Antibody substitutions against a Pseudomonas peptidase inhibitor I78 family protein

The starting design was an antibody Fv, modelled against a loop and the adjoining strands of a peptidase inhibitor I78 family protein from Pseudomonas. Nothing here was measured; every structure and effect was predicted.

Target sequence: MTTDILGPVRHIIGSRYVETVQAYALELTGLKAVRIVKGDADLRDYRPDQLRIYMDDSGFITNLANA

Starting design: VH: QVQLVQSGAEVKKPGSSVKVSCKASGGTSTKNLISWVRQAPGQGLEYLGYILDFIDETRYNQKFKGRVTITADKSTSTAYMELSSLRSEDTAVYYCAREPIVEDGDGGLAYWGQGTMVTVSS VL: DVVMTQSPLSLPVTLGQPASISCRSSQSLLNDYGDTWLYWFQQRPGQSPRRLIYKVSNRASGVPDRFSGSGSGTDFTLKISRVEAEDVGVYYCMQLLQSPSTFGQGTKLEIK

Predicted complex (target, then binder):
Amino acid sequence: MTTDILGPVRHIIGSRYVETVQAYALELTGLKAVRIVKGDADLRDYRPDQLRIYMDDSGFITNLANA
Amino acid sequence: QVQLVQSGAEVKKPGSSVKVSCKASGGTSTKNLISWVRQAPGQGLEYLGYILDFIDETRYNQKFKGRVTITADKSTSTAYMELSSLRSEDTAVYYCAREPIVEDGDGGLAYWGQGTMVTVSS
Amino acid sequence: DVVMTQSPLSLPVTLGQPASISCRSSQSLLNDYGDTWLYWFQQRPGQSPRRLIYKVSNRASGVPDRFSGSGSGTDFTLKISRVEAEDVGVYYCMQLLQSPSTFGQGTKLEIK
């Protein structure tokens, strides 16, 4: 049985990123670090306790991952 | 061990599209990166791009931007590469390659498919 | 794009003798976590590529110990301590640090 650790924060997808979102998302997920992913950044370097917050060029959150 | 089996050879006319499939069997990873690489006859290897199958994020070589679409169907363990607006210089063998996404993993292109010949001619 | 330059492009070798292939990248392949994302692949005639070496010096599973990799930063070397007939093929270095990932031109190894 698996728990969706991102469930508590999926509602932020579509919102503008501001720095306070980082602490909020870490608290609700229990993850330890945030990586902001923009543009064509490489995605191979996996971290199990990291939240990736994907952003478009306008600063809006487009996706989340535990990676 | 992971085995990758690709769809069969294709002969295409200029201006058309081709979609190559890559089905994985074996392995237990739920988080994978699937790459596409091509090789024109007598030439070297050229990277097209990849997809992360667990979040559908893609990265493309900008040389092919607008013509290449990479997708994955996790329920069937199958990845696809579609190349549109085909030209004669797109004649090549197209390979898929796969790697699990794990902490401190070996990284890229651990397992390779058998290749799919795509011939573009009038 | 990161340019990967191999030398030599053609490498005739006497059976049983060592072989060495150089690869240079146009920028450092070291990431912020201390990993260097330089890889070596072998392609035997008529076959798909196979991974030989990952992250500079680590042999992939099933690769004979006569293959070794070394280097750092931008300069890397693949060595075969004793060339066997089955080693005929083309060898590629590849960087996986920067998108798009890029290959060297390939080095064709032949038995003379």
């Amino acid at each position: 049985m698996t728990t969706d650790i991102l469930g508590p924060v999926r509602h932020i997808i579509g919102s503008r990123y501001v720095e306070t979102v980082q602490a909020y998302a870490l608290e609700l997920t229990g993850l330890k670090a945030v990586r902001i992913v923009k543009g064509d950044a490489d995605l191979r370097d996996y971290r199990p306790d990291q939240l990736r917050i994907y952003m478009d060029d306008s600063g809006f959150i487009t996706n989340l991952a535990n990676a | 061990q992971v085995q990758l089996v690709q769809s069969g050879a294709e002969v295409k006319k200029p201006g058309s599209s081709v979609k190559v499939s890559c089905k994985a069997s074996g392995g237990t990873s739920t988080k994978n990166l699937i790459s596409w690489v091509r090789q024109a006859p007598g030439q070297g290897l050229e990277y097209l791009g990849y997809i992360l199958d667990f979040i559908d994020e893609t990265r493309y070589n900008q040389k092919f931007k607008g013509r290449v679409t990479i997708t994955a169907d996790k329920s069937t363990s199958t990845a696809y590469m579609e190349l549109s607006s085909l030209r004669s210089e797109d004649t090549a063998v197209y390979y898929c390659a796969r790697e699990p996404i794990v902490e401190d993993g070996d990284g890229g292109l651990a397992y390779w498919g058998q290749g799919t010949m795509v011939t573009v001619s009038s | 794009d990161v340019v990967m330059t191999q030398s030599p492009l053609s490498l005739p070798v006497t059976l049983g003798q060592p072989a060495s292939i150089s690869c240079r990248s146009s920028q450092s392949l070291l990431n912020d976590y201390g990993d260097t994302w330089l890889y070596w692949f072998q392609q035997r005639p008529g076959q798909s590529p196979r991974r030989l070496i990952y992250k500079v010096s680590n042999r992939a599973s099933g690769v004979p110990d006569r293959f070794s990799g070394s280097g750092s930063g931008t300069d890397f070397t693949l060595k075969i301590s004793r060339v066997e007939a089955e080693d005929v093929g083309v060898y590629y270095c590849m960087q996986l640090l920067q998108s798009p990932s890029t290959f060297g031109q390939g080095t064709k190894l032949e038995i003379k």

Numbering runs sequentially along each chain. Binder residues are marked VH or VL, and unmarked residues belong to the target.

The interface centred on the target's Arg44, which formed a salt bridge with VH Glu99, hydrogen-bonded to VH Tyr47 and VL Ser101, and lay against VH Leu33, VH Tyr50, VL Trp37 and VL Leu96. CDR-H2 reached from Leu43 across to Tyr54, Asn63, Ala65 and Ala67. CDR-H3 met Tyr46, and CDR-L1 faced Asp45 and Arg47. Each variant was compared with the baseline, the best design up to that point.

1. Where glutamate stood in place of VH Leu52, predicted affinity climbed, and this variant became the baseline. The CDR-H2 leucine had rested on Leu43. Glutamate instead hydrogen-bonded to Tyr46 and Tyr54 and formed a salt bridge with the target's Arg52. Matching these polar groups apparently outweighed the loss of hydrogen bonds from VH Tyr50. Elsewhere, VL Asp32 paired with Arg35.

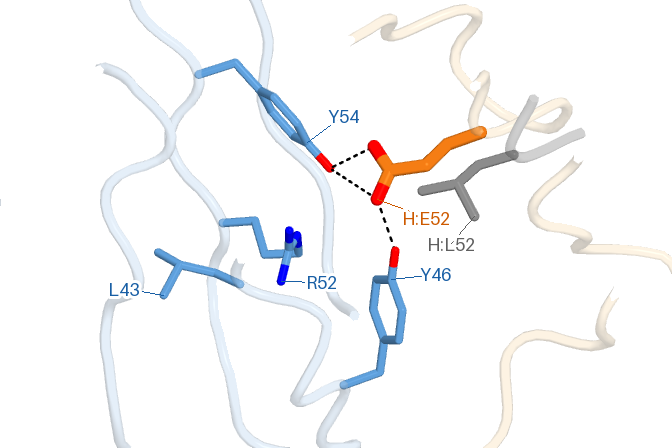
Glutamate (new side chain, orange) in place of VH Leu52 (old, gray), with target Leu43, Tyr46, Arg52 and Tyr54 (blue). Dashes in these pictures mark polar contacts in a single prediction; the description keeps to bonds found in a majority of the models.

2. If alanine was put in place of VL Trp37, predicted binding stayed put. The CDR-L1 ring had covered Arg44 and Asp45, whereas alanine made no lasting contact. VH Glu52 also lost its salt bridge, but VH Lys31 regained a hydrogen bond to the Asn66 backbone, which may have compensated.

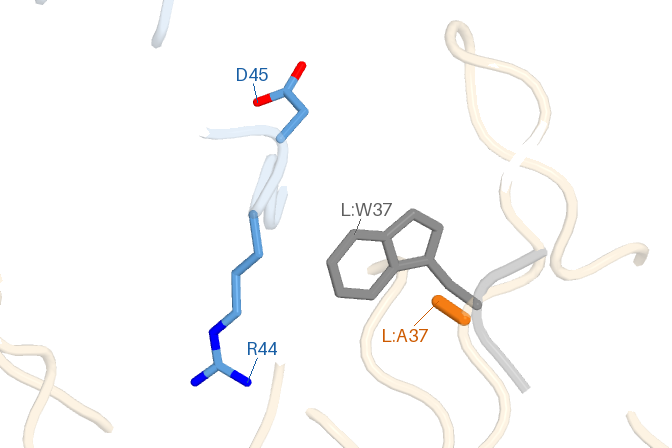
Alanine in place of VL Trp37, with target Arg44 and Asp45.

3. Alanine in place of VH Leu33 left computed binding about unchanged. This CDR-H1 position gave up its contact with Arg44 and only grazed Tyr46, while VH Phe54 picked up Ala67. With other side chains surrounding Arg44, the leucine seemed dispensable.

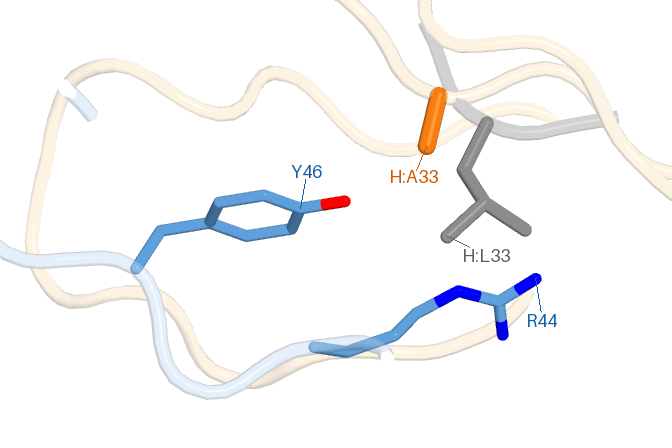
Alanine in place of VH Leu33, with target Arg44 and Tyr46.

4. Where asparagine stood in place of VH Arg59, modelled affinity was preserved. The CDR-H2 arginine had hydrogen-bonded to the Gly39 backbone, which the shorter asparagine scarcely reached. That bond probably contributed little.

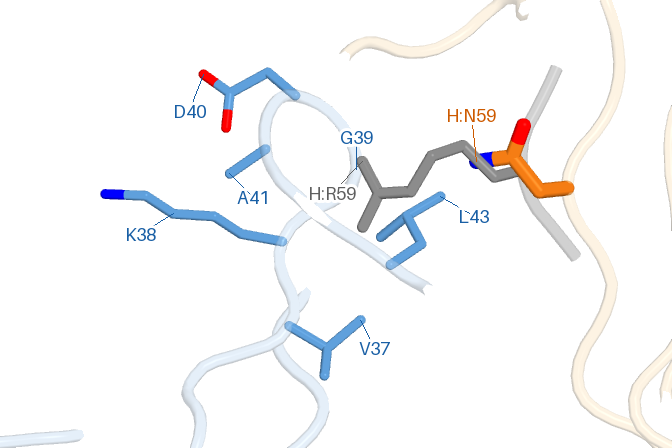
Asparagine in place of VH Arg59, with target Gly39, Asp40 and Ala41.

5. If aspartate was put in place of VL Tyr33, predicted binding held level. The CDR-L1 tyrosine had lain against Arg35, Asp45 and Arg47 and hydrogen-bonded to Gln50. Aspartate lost these contacts and brought a like charge near Asp45. Although VH Lys31 regained its bond to Asn66, the contacts did not readily explain this tolerance.

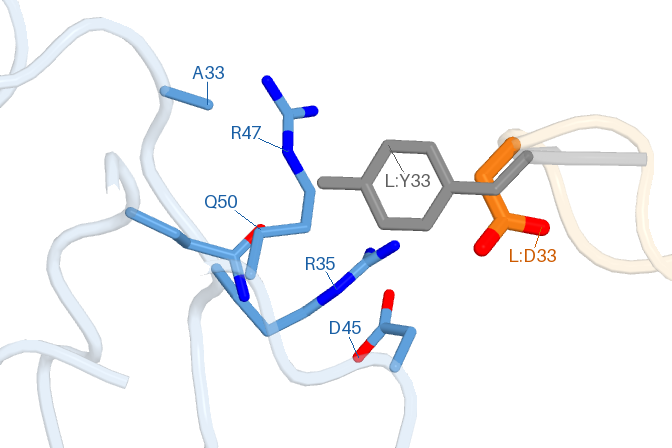
Aspartate in place of VL Tyr33, with target Arg35, Asp45, Arg47 and Gln50.

6. Serine in place of VL Asp32, alanine in place of VL Trp37 and tyrosine in place of VL Leu96 together left predicted binding much the same. Serine held Arg35 by a hydrogen bond instead of a salt bridge, and alanine shed the tryptophan's contacts. Arg44 gained a hydrogen bond to the new CDR-L3 tyrosine but lost its salt bridge with VH Glu99. Gains and losses may have cancelled, and variant 1 remained the baseline.

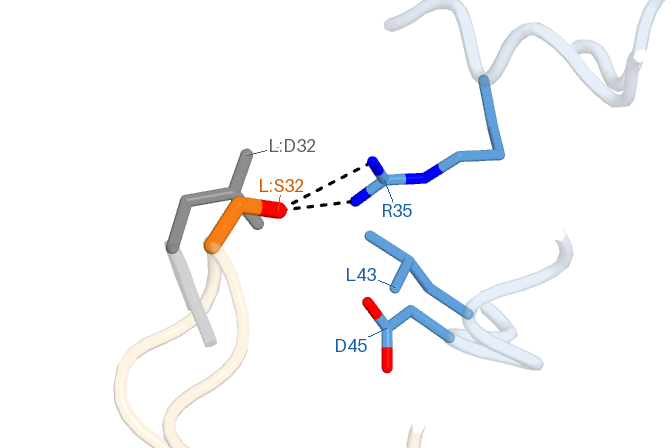
Serine in place of VL Asp32, with target Arg35, Leu43 and Asp45.

7. Where valine stood in place of VH Ile55, computed affinity rose, and the substitution joined the baseline. In CDR-H2, isoleucine had touched Tyr54 and Ala65; valine touched Tyr54 and Asn63, keeping the backbone hydrogen bond to the latter. Trimming one carbon perhaps let the loop settle better against the strands, since VH Phe54 now reached Ala67 and VH Lys31 bonded to Asn66.

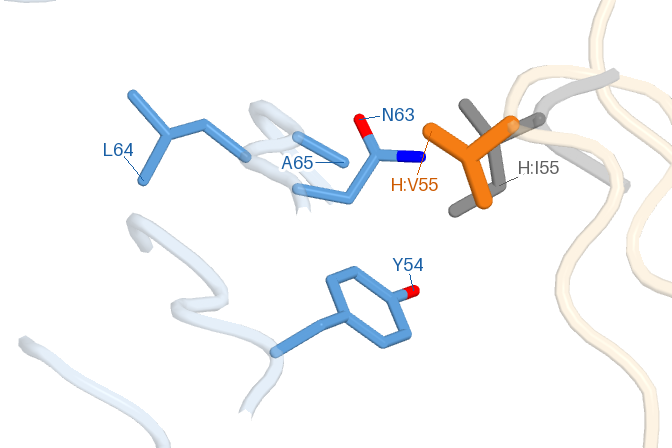
Valine in place of VH Ile55, with target Tyr54, Asn63 and Ala65.

8. If leucine was put in place of VH Glu52, aspartate in place of VL Asn31 and tyrosine in place of VL Leu96, predicted binding went down sharply. Leucine still touched Tyr46 but could make none of the glutamate's polar bonds. The aspartate traded a hydrogen bond to Asp45 for a salt bridge with Arg47, and the tyrosine bonded to Arg44. Variant 1 made the missing glutamate a likely cause, though the other substitutions may have contributed.

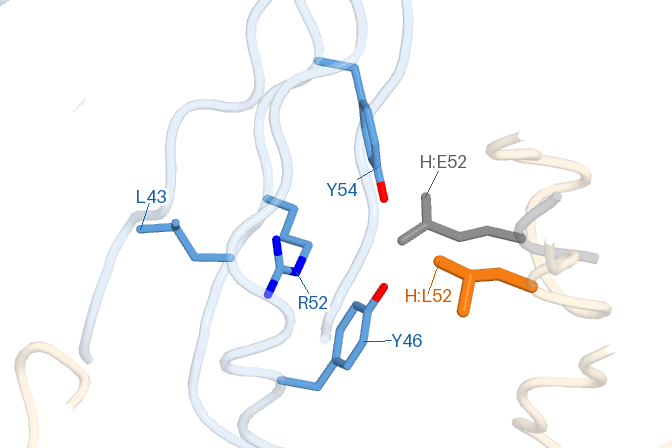
Leucine in place of VH Glu52, with target Tyr46, Arg52 and Tyr54.

9. Serine in place of VL Leu96 left modelled binding essentially unchanged. Nonpolar contact with Arg44 gave way to a hydrogen bond, while VL Tyr33 lost Asp45 and Gln50. Arginine offers both a hydrocarbon stem and a polar tip, which may be why either neighbour served.

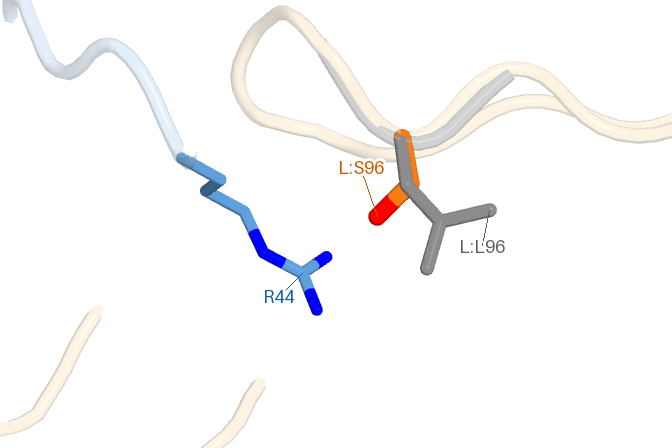
Serine in place of VL Leu96, with target Arg44 and the old binder overlaid on the new pose.

10. Where phenylalanine stood in place of VH Glu57, predicted affinity held steady. The CDR-H2 glutamate had leaned on Tyr54 and hydrogen-bonded to Asn63. The ring kept Tyr54 and added Val37, and VH Arg59 paired with Asp42, plausibly making up for the lost bond.

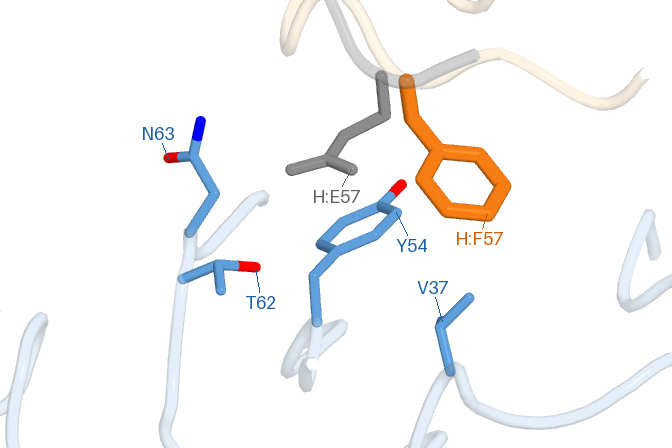
Phenylalanine in place of VH Glu57, with target Val37, Tyr54 and Asn63.

11. If aspartate was put in place of VH Glu57, threonine in place of VH Arg59 and serine in place of VL Asn31, computed binding went down. The shorter VH side chains touched Tyr54 and Asp40 but no longer bonded to Asn63 and Gly39; serine preserved the bond to Asp45. Each lost bond had been spared separately without harm, so the cost may have been cumulative, but no single substitution could be blamed.

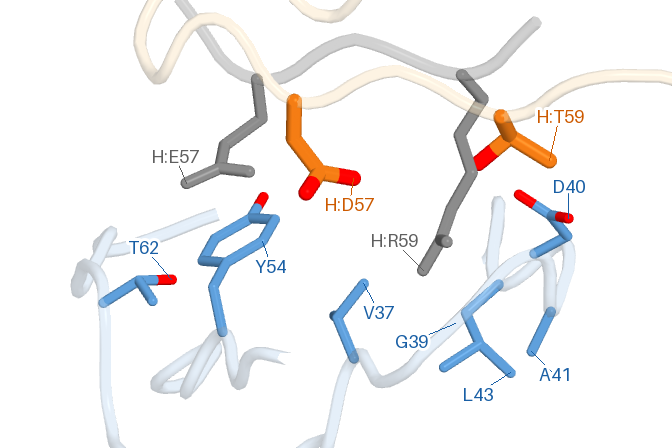
Threonine in place of VH Arg59 and aspartate in place of VH Glu57, with target Gly39, Asp40 and Tyr54.

12. Tryptophan in place of VH Glu52 greatly weakened predicted binding. The ring lay against Tyr46 and Ala67, but the glutamate's hydrogen bonds and salt bridge vanished, and VH Phe54 and VH Val55 lost some packing. Bulk appeared to be a poor replacement for charge here, and may have crowded the neighbours.

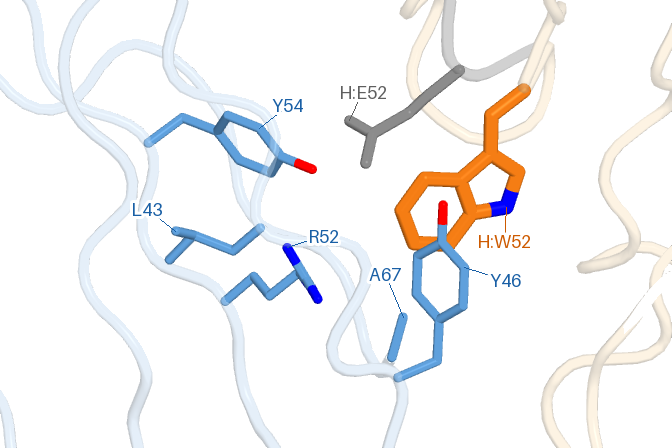
Tryptophan in place of VH Glu52, with target Tyr46, Arg52, Tyr54 and Ala67.

13. Where valine stood in place of VH Phe54, modelled affinity fell steeply. The CDR-H2 ring had covered Ala65 and Ala67, whereas valine found no stable contact, and VH Glu52 lost its salt bridge. These small alanines probably needed a large hydrophobic partner to reach them.

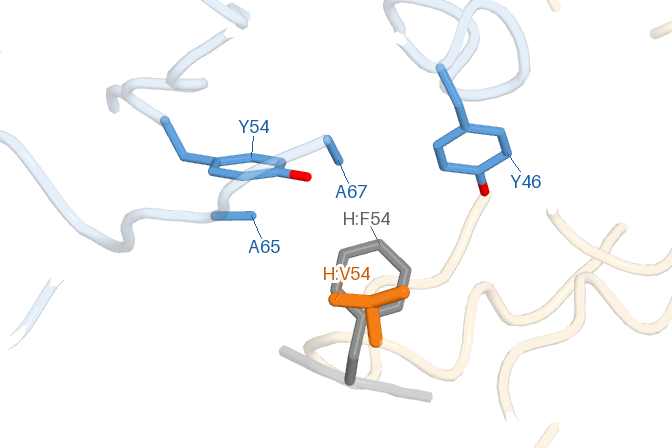
Valine in place of VH Phe54, with target Ala65 and Ala67.

14. If tryptophan was put in place of VH Ser35, predicted binding dropped. The CDR-H1 serine had only brushed Arg44. Tryptophan pressed against it, but VH Tyr47 lost its hydrogen bond to that arginine, and VL packing against Asp40 and Asp45 diminished. The ring seemed to disturb an already well-filled pocket.

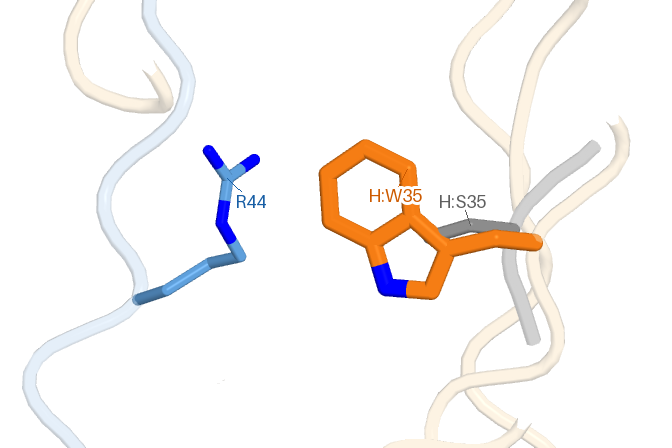
Tryptophan in place of VH Ser35, with target Arg44.

15. Lysine in place of VH Glu103, serine in place of VL Leu96 and aspartate in place of VL Ser99 together strengthened predicted binding, giving a new baseline. The CDR-H3 lysine abandoned the glutamate's contact with Pro48, and serine hardly reached Arg44. The CDR-L3 aspartate kept its position's backbone bond to Asp40 and added a salt bridge with Arg44. VH Arg59 also paired with Asp40, and VL Asp35 with Arg47. Better charge pairing was a plausible reason, though this variant isolated no substitution.

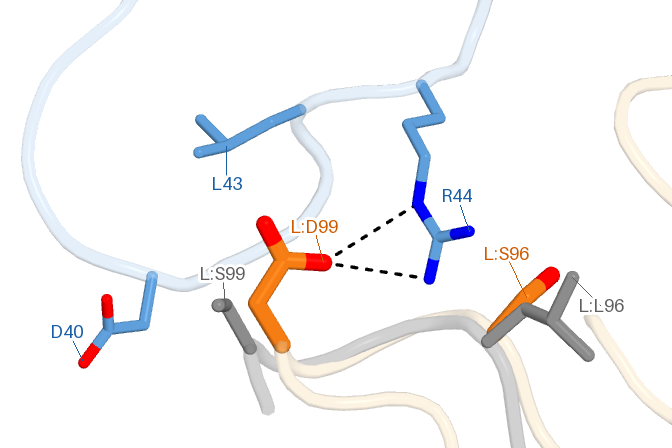
Aspartate in place of VL Ser99 and serine in place of VL Leu96, with target Asp40, Leu43 and Arg44.

16. Where alanine stood in place of VL Trp37 on this baseline, computed affinity declined. Contact with Asp45 disappeared, and VL Lys55 came near the like-charged Arg47. The same substitution had been neutral in variant 2, so the ring's value apparently depended on its surroundings, which now lacked VL Leu96.

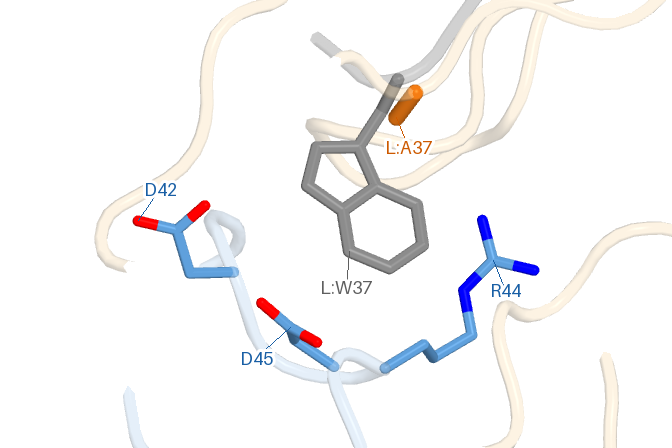
Alanine in place of VL Trp37, with target Asp42, Arg44 and Asp45.

17. If serine was put back in place of VL Asp99, predicted binding went down. The salt bridge with Arg44 was lost, the backbone bond shifted from Asp40 to Asp42, and VH Arg59 let go of Asp40. This reversal isolated the aspartate as a contributor to variant 15, probably through its charge.

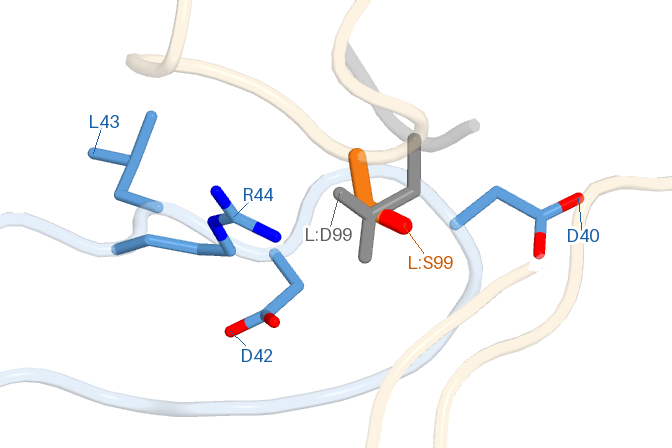
Serine in place of VL Asp99, with target Asp40, Asp42 and Arg44.

The best design overall was variant 15, predicted to bind far better than the start. It carried VH Glu52, VH Val55, VH Lys103, VL Ser96 and VL Asp99.

Final design: VH: QVQLVQSGAEVKKPGSSVKVSCKASGGTSTKNLISWVRQAPGQGLEYLGYIEDFVDETRYNQKFKGRVTITADKSTSTAYMELSSLRSEDTAVYYCAREPIVKDGDGGLAYWGQGTMVTVSS VL: DVVMTQSPLSLPVTLGQPASISCRSSQSLLNDYGDTWLYWFQQRPGQSPRRLIYKVSNRASGVPDRFSGSGSGTDFTLKISRVEAEDVGVYYCMQSLQDPSTFGQGTKLEIK

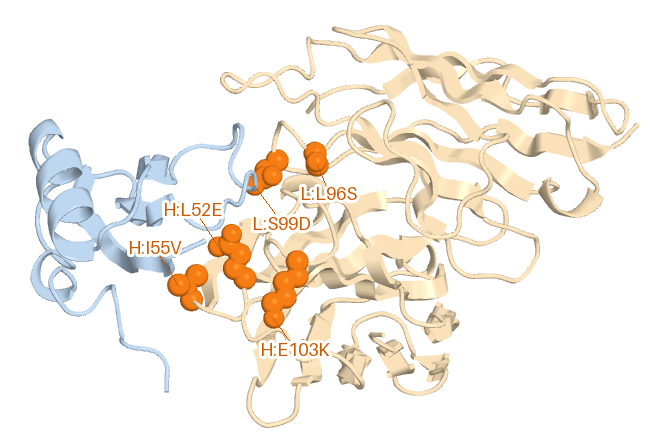
The final complex, with the target pale blue, the binder pale orange and side chains that differ from the start as orange spheres.

The predictions favored acidic side chains at particular target arginines: glutamate at VH 52, bridging Arg52, Tyr46 and Tyr54, and aspartate at VL 99, facing Arg44. Along the strands they favored a large hydrophobic ring at VH 54 and the compact valine at VH 55. In the final setting they also favored tryptophan at VL 37, against Asp45.

VH 33, VH 57, VH 59, VL 33 and VL 96 each tolerated the single substitution tried, so a contact alone did not make a position essential. The predictions argued against hydrophobic residues at VH 52, a small side chain at VH 54, bulk at VH 35 beside Arg44, and shortening VH 57, VH 59 and VL 31 together.